The target was a nucleotidyltransferase domain-containing protein from Bacteroidales.

Target sequence: MRRENMVNRIASELRRFAPEADTILYGSEARGEARPDSDIDLLILLPDTFAGLHYVRRRSAISGRLYDLSLDLGVDISPLILPKSVWESRMTPFTVNVRKDGIQL

Starting nanobody, numbered sequentially rather than by an antibody scheme: QVQLVESGGGMVQPGGSLRLSCAASGFTSSDDSSHWVRRAPGKGPEWVSTIIEINGITYYADSVKGRFTISRDNAKNTLYLQMNSLKPEDTALYYCAKFAFLSDNFGDYKEYWGQGTQVTVSS

Structure prediction before any mutation:
Amino acid sequence: MRRENMVNRIASELRRFAPEADTILYGSEARGEARPDSDIDLLILLPDTFAGLHYVRRRSAISGRLYDLSLDLGVDISPLILPKSVWESRMTPFTVNVRKDGIQL
Amino acid sequence: QVQLVESGGGMVQPGGSLRLSCAASGFTSSDDSSHWVRRAPGKGPEWVSTIIEINGITYYADSVKGRFTISRDNAKNTLYLQMNSLKPEDTALYYCAKFAFLSDNFGDYKEYWGQGTQVTVSS
Repeated sequence: MRRENMVNRIASELRRFAPEADTILYGSEARGEARPDSDIDLLILLPDTFAGLHYVRRRSAISGRLYDLSLDLGVDISPLILPKSVWESRMTPFTVNVRKDGIQL
Repeated sequence: QVQLVESGGGMVQPGGSLRLSCAASGFTSSDDSSHWVRRAPGKGPEWVSTIIEINGITYYADSVKGRFTISRDNAKNTLYLQMNSLKPEDTALYYCAKFAFLSDNFGDYKEYWGQGTQVTVSS
């Protein structure tokens, strides 16, 4: 990580407003290759008890809070918010790379 | 054209049973999860049950746990809801839904809904 203080602030806020979620940092920040203008890429896994309408509403709430946080921090945050079982069921080049390089927050 | 059609609704006495079916057609790719959602008169939608397609794990709302069972028959592309020990509070329009992420990087999320089937539990 090149912006560790910023990532720690984001992780702390996520633990407060989305304690049910598992969050994984990925992309250039996780690989130590981030530029100052790079996005912070987050994989956010919700429990499968948030199925259907609960998933959609919770996804929207978390995205909105992360957008507000991005404005406060002056950084772009790119969240990918999925049900945990959907993530665990897929093995693609994308998911393999995130599992390889990702950092649990 | 993706289509979900619910059936099996009707009138039943308290303590009775019904089995709802949801026939799916027009799908060209697998979905990730299948759901039952109900809407009682004058109320918003209430999630009832979910089955995760890849591993068959099921989830239920507390209000139906132990009485309702979600299942599927993949050979028939049909989702089921077995409803036992029915109560007047279960009276609602029951919808099936299927959700899917269509791309490998999850960039294309789709929701498919049926028109609903009415369940009435007489009191």

All structures and outcomes described here were predicted by a structural model and have not been checked by experiment.

## Candidate 1: F101->M

With F101->M in the binder's CDR3 loop, computed binding went down relative to the starting design. F101 had rested against target Y55, L82, P83 and V86 and made a backbone hydrogen bond to target R90. Methionine is also hydrophobic, but its flexible chain probably covered this patch less well than a flat ring. The variant could not be placed reliably on the target, so the start remained the current lead.

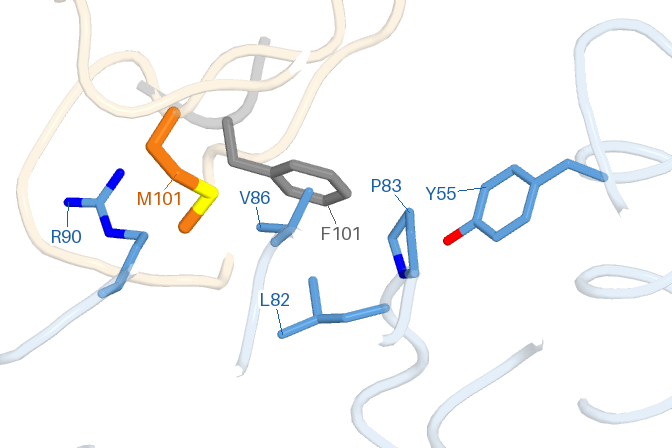
Binder F101->M, with the old side chain in gray, the new one in orange, and target Y55, L82, P83, V86 and R90 in blue. These views use one predicted model apiece and draw its polar contacts as dashes; some don't hold up in repeat predictions, and the text doesn't count them.

## Candidate 2: E111->Y

The CDR3 substitution E111->Y lowered computed binding. E111 had only grazed target V56, and a tyrosine might seem a better partner for a valine. However, the modelled complex became too uncertain to show any new packing, and the faint original contact did not explain the loss.

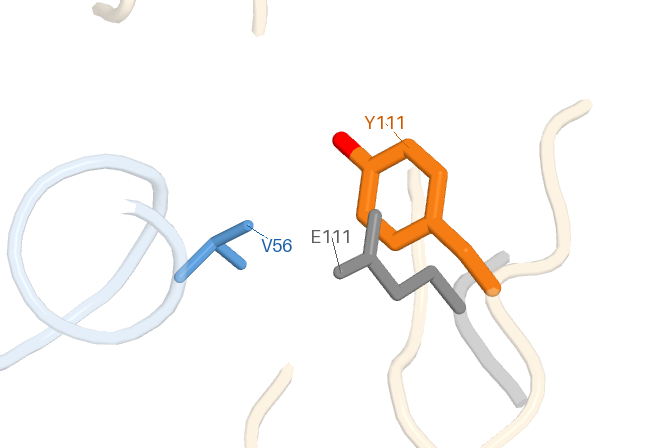
Binder E111->Y beside target V56.

## Candidate 3: D32->E

Computed binding fell with D32->E in CDR1. D32 had sat against target V86 and formed a salt bridge with target R90. Glutamate keeps the negative charge but carries it one carbon farther out, and the variant had no dependable binding geometry. This suggested that the position of the charge mattered as well as its sign.

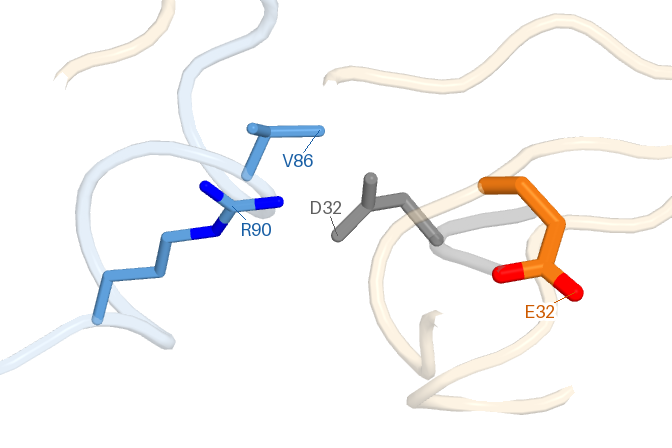
Binder D32->E with target V86 and R90.

## Candidate 4: F106->L

F106->L in CDR3 sent computed binding down. F106 had nestled among target L80, L82, V86, W87, R90, F94 and T95, a largely hydrophobic pocket. Leucine keeps the oily character but is smaller and not aromatic, so it may have filled the space poorly. Its own contacts could not be assigned with confidence.

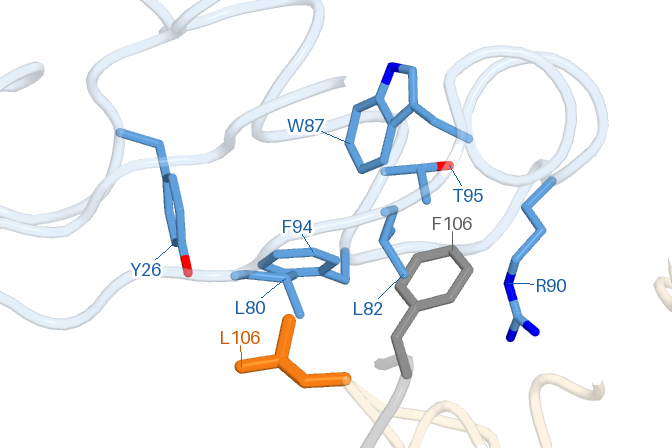
Binder F106->L among target Y26, L80, L82, W87, R90, F94 and T95.

## Candidate 5: D104->G

After D104->G in CDR3, computed binding dropped. D104 had leaned on target T92, whereas the variant had no trustworthy placement. Glycine removes the side chain and frees the backbone, so the cost could have come from lost packing, lost charge or a change in loop shape.

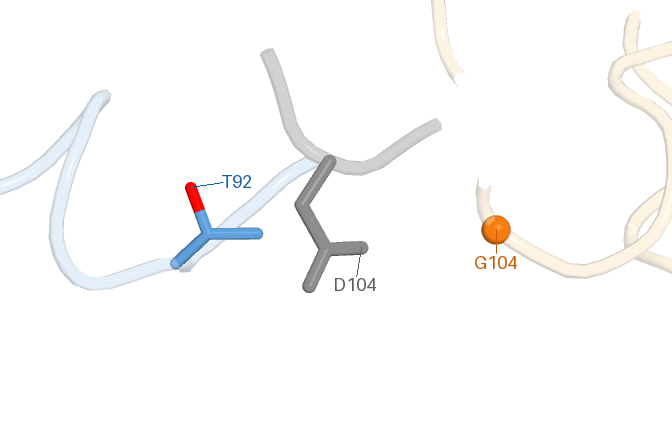
Binder D104->G, overlaid on the current lead's pose, near target T92.

## Candidate 6: F106->P

The substitution F106->P reduced computed binding. The phenylalanine had reached target L80, W87, F94 and their neighbours, while proline's small ring folds back onto its own backbone and restricts it. The resulting complex was uncertain, but proline, like leucine, probably failed to reproduce the aromatic ring's fit.

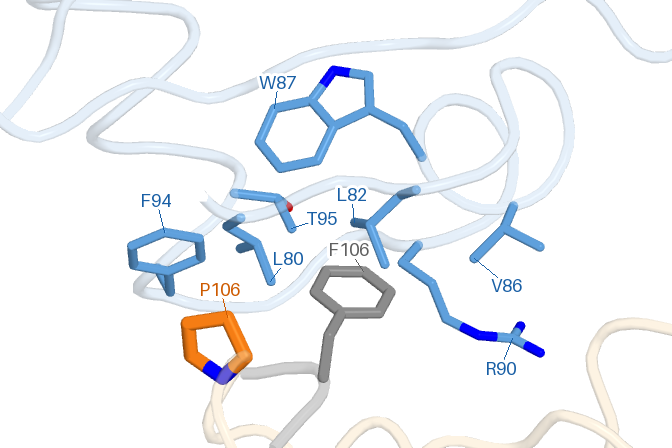
Binder F106->P with target L80, L82, V86, W87, R90, F94 and T95.

## Candidate 7: D104->I

Computed binding went down with D104->I. Isoleucine could in principle have replaced aspartate's contact with target T92 by meeting the threonine's methyl group, yet no convincing arrangement emerged. Taken with the glycine result, this suggested that aspartate supplied something beyond bulk, perhaps a polar group that supported the loop's shape.

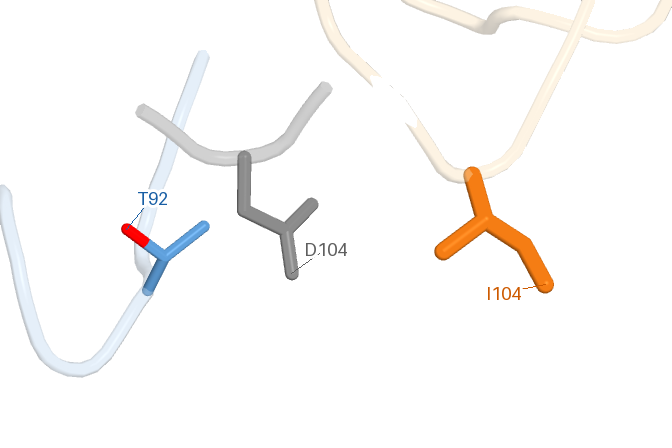
Binder D104->I beside target T92, superimposed on the current lead's pose.

## Candidate 8: F106->I

F106->I gave lower computed binding than the current lead. Isoleucine branches close to the backbone and lacks the broad face that phenylalanine had offered the pocket around target L82, W87 and F94. Its position was unresolved, but the outcome supported the inference that hydrophobicity alone did not satisfy this site.

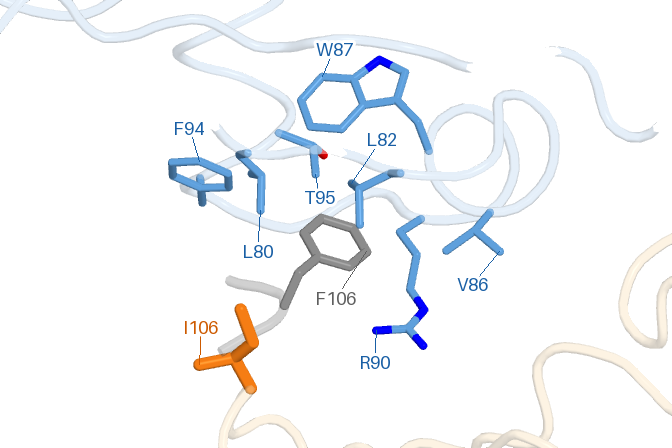
Binder F106->I, laid onto the current lead's pose, among target L80, L82, V86, W87, R90, F94 and T95.

## Candidate 9: F101->Q

When F101->Q was introduced, computed binding declined. A polar amide replaced the ring that had covered target Y55, L82, P83 and V86, and the model no longer settled on a complex. Glutamine could in principle keep the backbone hydrogen bond to target R90, so lost ring packing was the likelier cause.

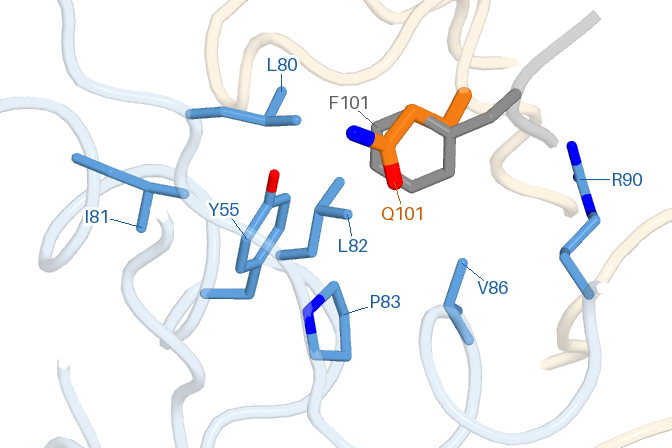
Binder F101->Q, overlaid on the current lead's pose, with target Y55, L80, I81, L82, P83, V86 and R90.

## Candidate 10: F106->W

Computed binding decreased with F106->W. Tryptophan preserves aromatic character, but its fused rings may have been too large for the space phenylalanine had occupied between target L80, L82, W87 and F94. No reliable new contacts were available to confirm crowding. With smaller and larger replacements both faring worse, the pocket appeared selective for size and shape.

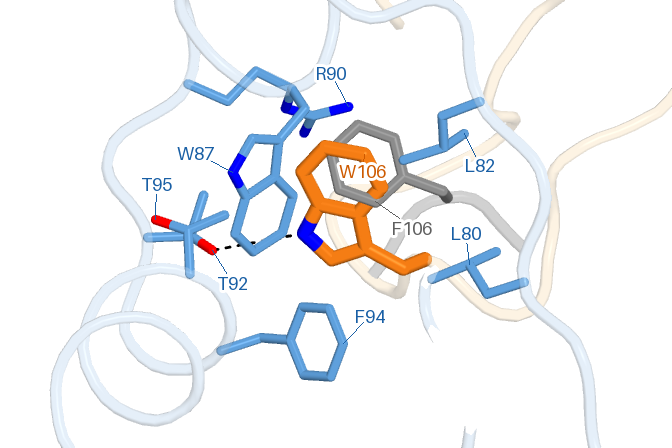
Binder F106->W among target L80, L82, W87, R90, T92, F94 and T95.

## Candidate 11: D104->T

D104->T brought computed binding down. Threonine is close to aspartate in size and can form hydrogen bonds, but it is neutral and branches nearer the backbone. Whether it kept the contact with target T92 was unclear. Polarity alone seemed insufficient, pointing to aspartate's charge or particular geometry.

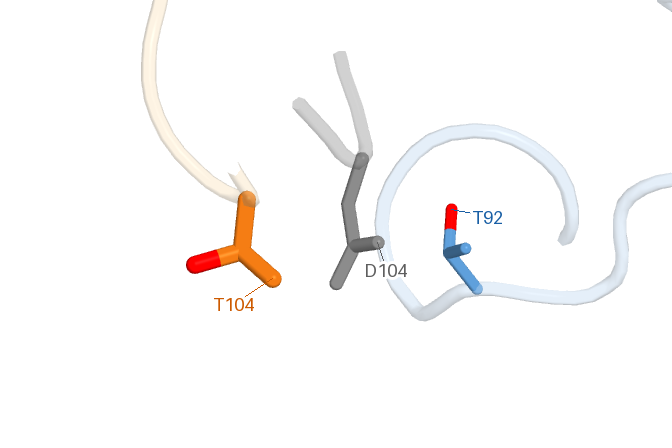
Binder D104->T near target T92, shown on the current lead's pose.

## Candidate 12: F101->V

With F101->V, computed binding fell. Valine is nonpolar but short, and probably could not span the surface from target Y55 to V86 as phenylalanine had. As with methionine and glutamine, the binder's placement became doubtful. All three results were consistent with a need for a broad, flat side chain.

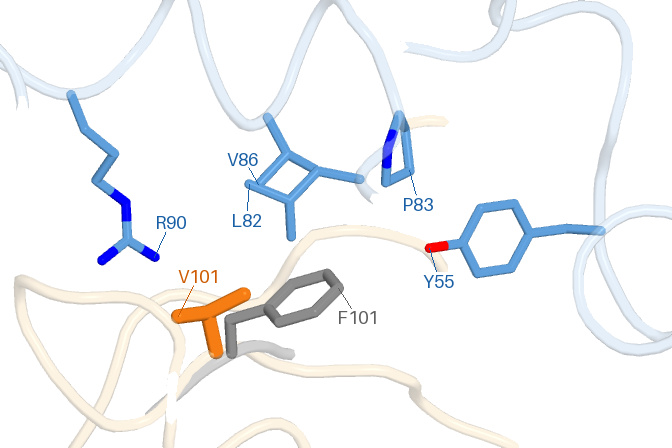
Binder F101->V with target Y55, L82, P83, V86 and R90.

## Candidate 13: D104->L

The D104->L candidate showed a drop in computed binding. Leucine branches at the same carbon as aspartate, making it a rough nonpolar mimic of the residue that had touched target T92. Even so, it yielded no well-defined complex. This strengthened the inference that the carboxylate mattered, although the original contact did not reveal why.

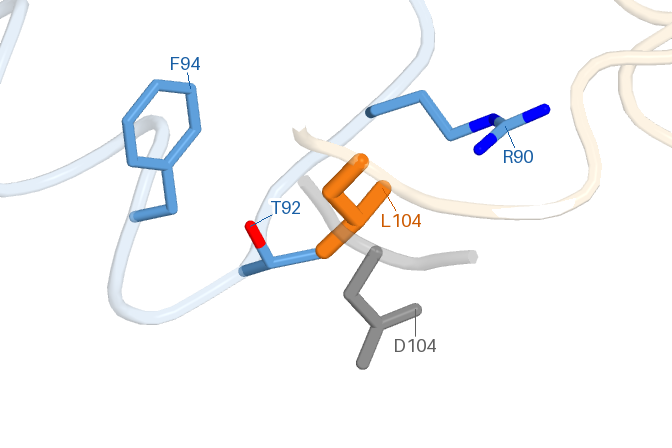
Binder D104->L, superimposed on the current lead's pose, with target R90, T92 and F94.

## Candidate 14: N105->M

Computed binding went down after N105->M in CDR3. N105 had lain against target F94. Methionine often pairs well with aromatic rings, but the prediction was too unsure to support such a pairing here. The shorter, polar asparagine may have suited the loop better, perhaps helping to position the binder's adjacent F106.

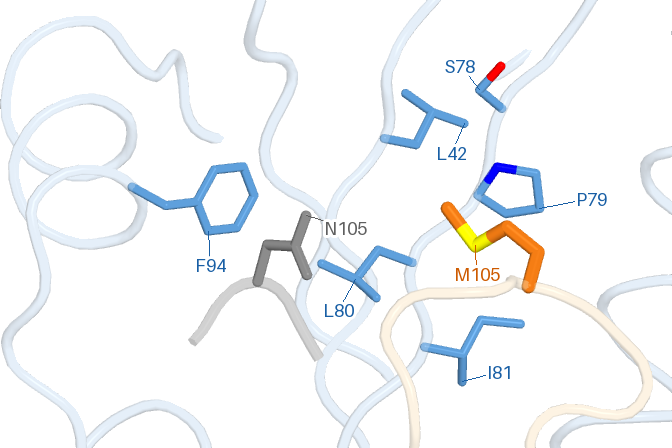
Binder N105->M, laid onto the current lead's pose, with target L42, S78, P79, L80, I81 and F94.

## Candidate 15: E111->L

E111->L led to lower computed binding. Glutamate's glancing contact with target V56 gave way to an uncertain complex, as it had with tyrosine. The contacts explained neither result. One possibility was that glutamate helped maintain the conformation of CDR3, since a residue can matter while contributing little directly to the interface.

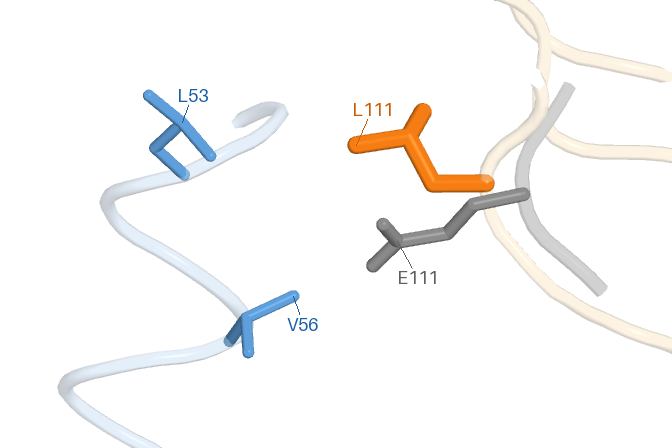
Binder E111->L near target L53 and V56, overlaid on the current lead's pose.

## Candidate 16: Y109->D

For Y109->D in CDR3, computed binding declined. The binder's tyrosine had packed against target Y55, and a short, charged aspartate was probably a poor substitute for that ring. The variant could not be positioned with confidence, and the starting design was still the current lead.

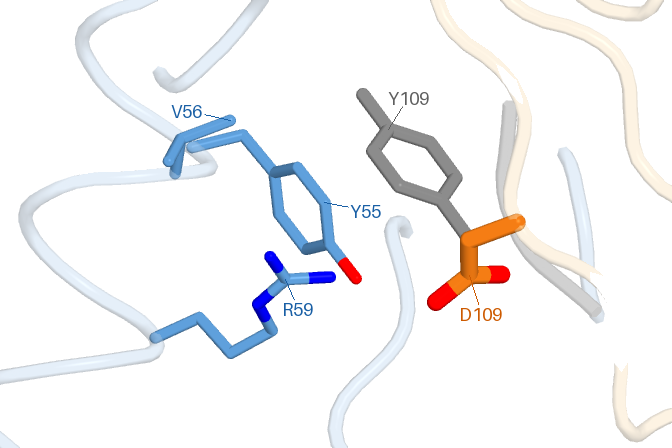
Binder Y109->D, shown on the current lead's pose, with target Y55, V56 and R59.

## Candidate 17: S103->G

With S103->G in CDR3, computed binding went up. S103 had made a backbone hydrogen bond to target R90, whereas G103 only brushed that residue, so the direct contacts did not account for the gain. Glycine can adopt backbone angles that are unfavorable for other residues, and it may have eased the turn between the binder's F101 and F106. The substitution was carried forward, and this candidate became the current lead.

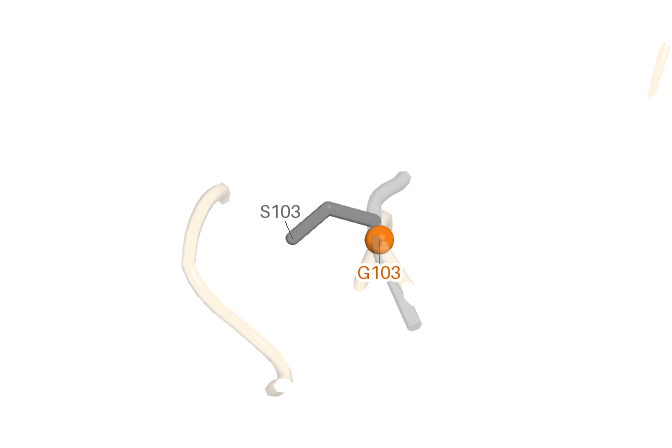
Binder S103->G, with no target residue near enough to be drawn.

## Candidate 18: G107->H

Adding G107->H in CDR3 left computed binding essentially unchanged. Neither glycine nor histidine made a persistent contact with the target. The position apparently had room for a larger side chain but offered it nothing useful to engage. The current lead kept G107.

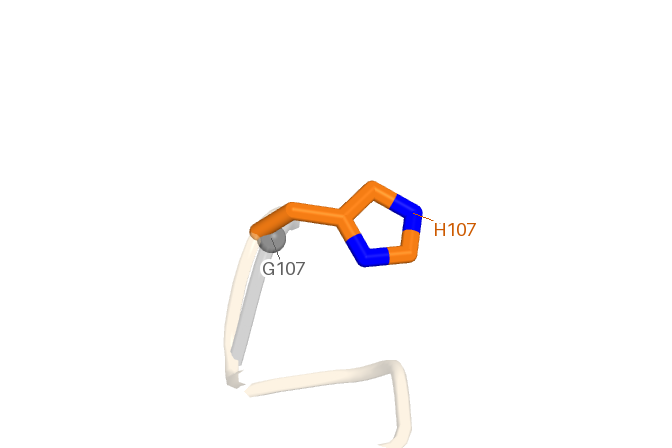
Binder G107->H, with no target residue close enough to appear.

## Candidate 19: Y109->F

Y109->F, added to the current lead, raised computed binding by a large margin. F109 preserved the packing against target Y55 and also reached target R59. Contacts appeared in the binder's framework too: P45 gained a backbone hydrogen bond to target R57, and W47 came to rest against target A51 and G52.

Phenylalanine is tyrosine without its hydroxyl group. Removing that group may have avoided the cost of burying a polar atom and let the binder settle more closely across a wider surface. Together with the aspartate result, this suggested a preference for a nonpolar ring. The substitution was kept.

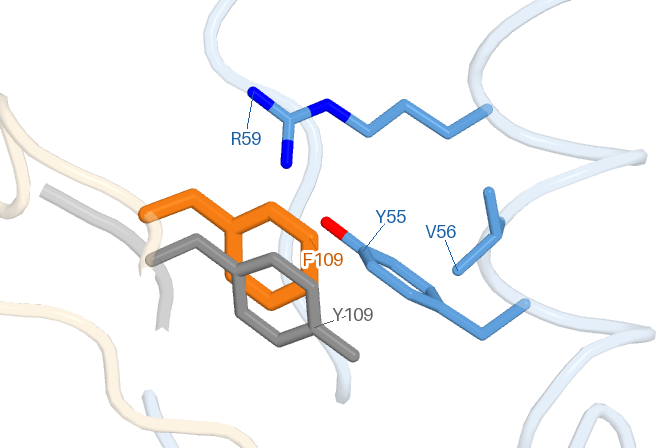
Binder Y109->F with target Y55, V56 and R59.

## What the predictions favor

The best design overall carried S103->G + Y109->F, and its computed binding was far above that of the start.

Final sequence: QVQLVESGGGMVQPGGSLRLSCAASGFTSSDDSSHWVRRAPGKGPEWVSTIIEINGITYYADSVKGRFTISRDNAKNTLYLQMNSLKPEDTALYYCAKFAFLGDNFGDFKEYWGQGTQVTVSS

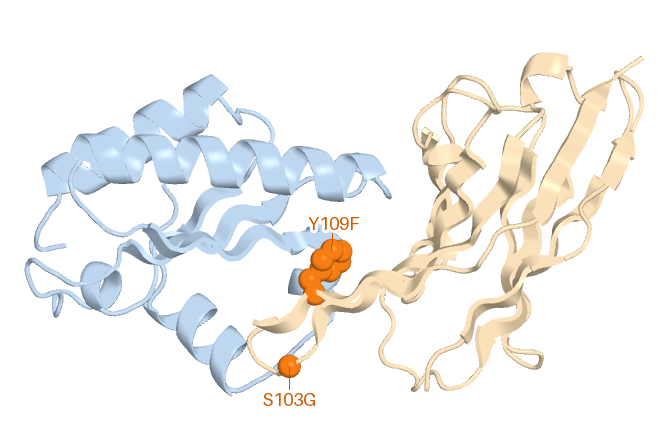
The whole final complex, with the target in pale blue, the binder in pale orange and the changes from S103->G + Y109->F marked as orange spheres.

The final interface was modelled with confidence, and the predictions favored phenylalanine at three CDR3 positions. Binder F106 occupied the pocket lined by target L80, L82, W87 and F94, F101 covered target Y55, L82, P83 and V86, and F109 met target Y55 and R59. Glycine was preferred to serine at binder position 103, and the benefit of F109 was assessed only with that glycine present.

Around these rings, the predictions favored keeping the binder's polar residues. D32 formed the salt bridge to target R90, D104 packed against target T92 and made a backbone hydrogen bond to it, and N105 lay against target F94. E111 was also preferred to both replacements, for reasons that remained unclear. Beyond CDR3, binder V37, P45, W47 and W113 gathered around target L53, while binder H35, T50 and Y59 met the target loop from D48 to G52. These framework, CDR1 and CDR2 positions were never varied, so their best side chains remained unknown.

The predictions argued against replacing the ring at binder position 101 with a nonaromatic side chain, shrinking or enlarging the ring at 106, putting an acid at 109, lengthening the acid at 32 or removing the one at 104. They also disfavored making 105 or 111 more hydrophobic merely because a nonpolar target residue lay nearby. Computed binding was highest with well-fitted phenylalanine rings, their polar neighbours intact, and a glycine in the loop between F101 and F106.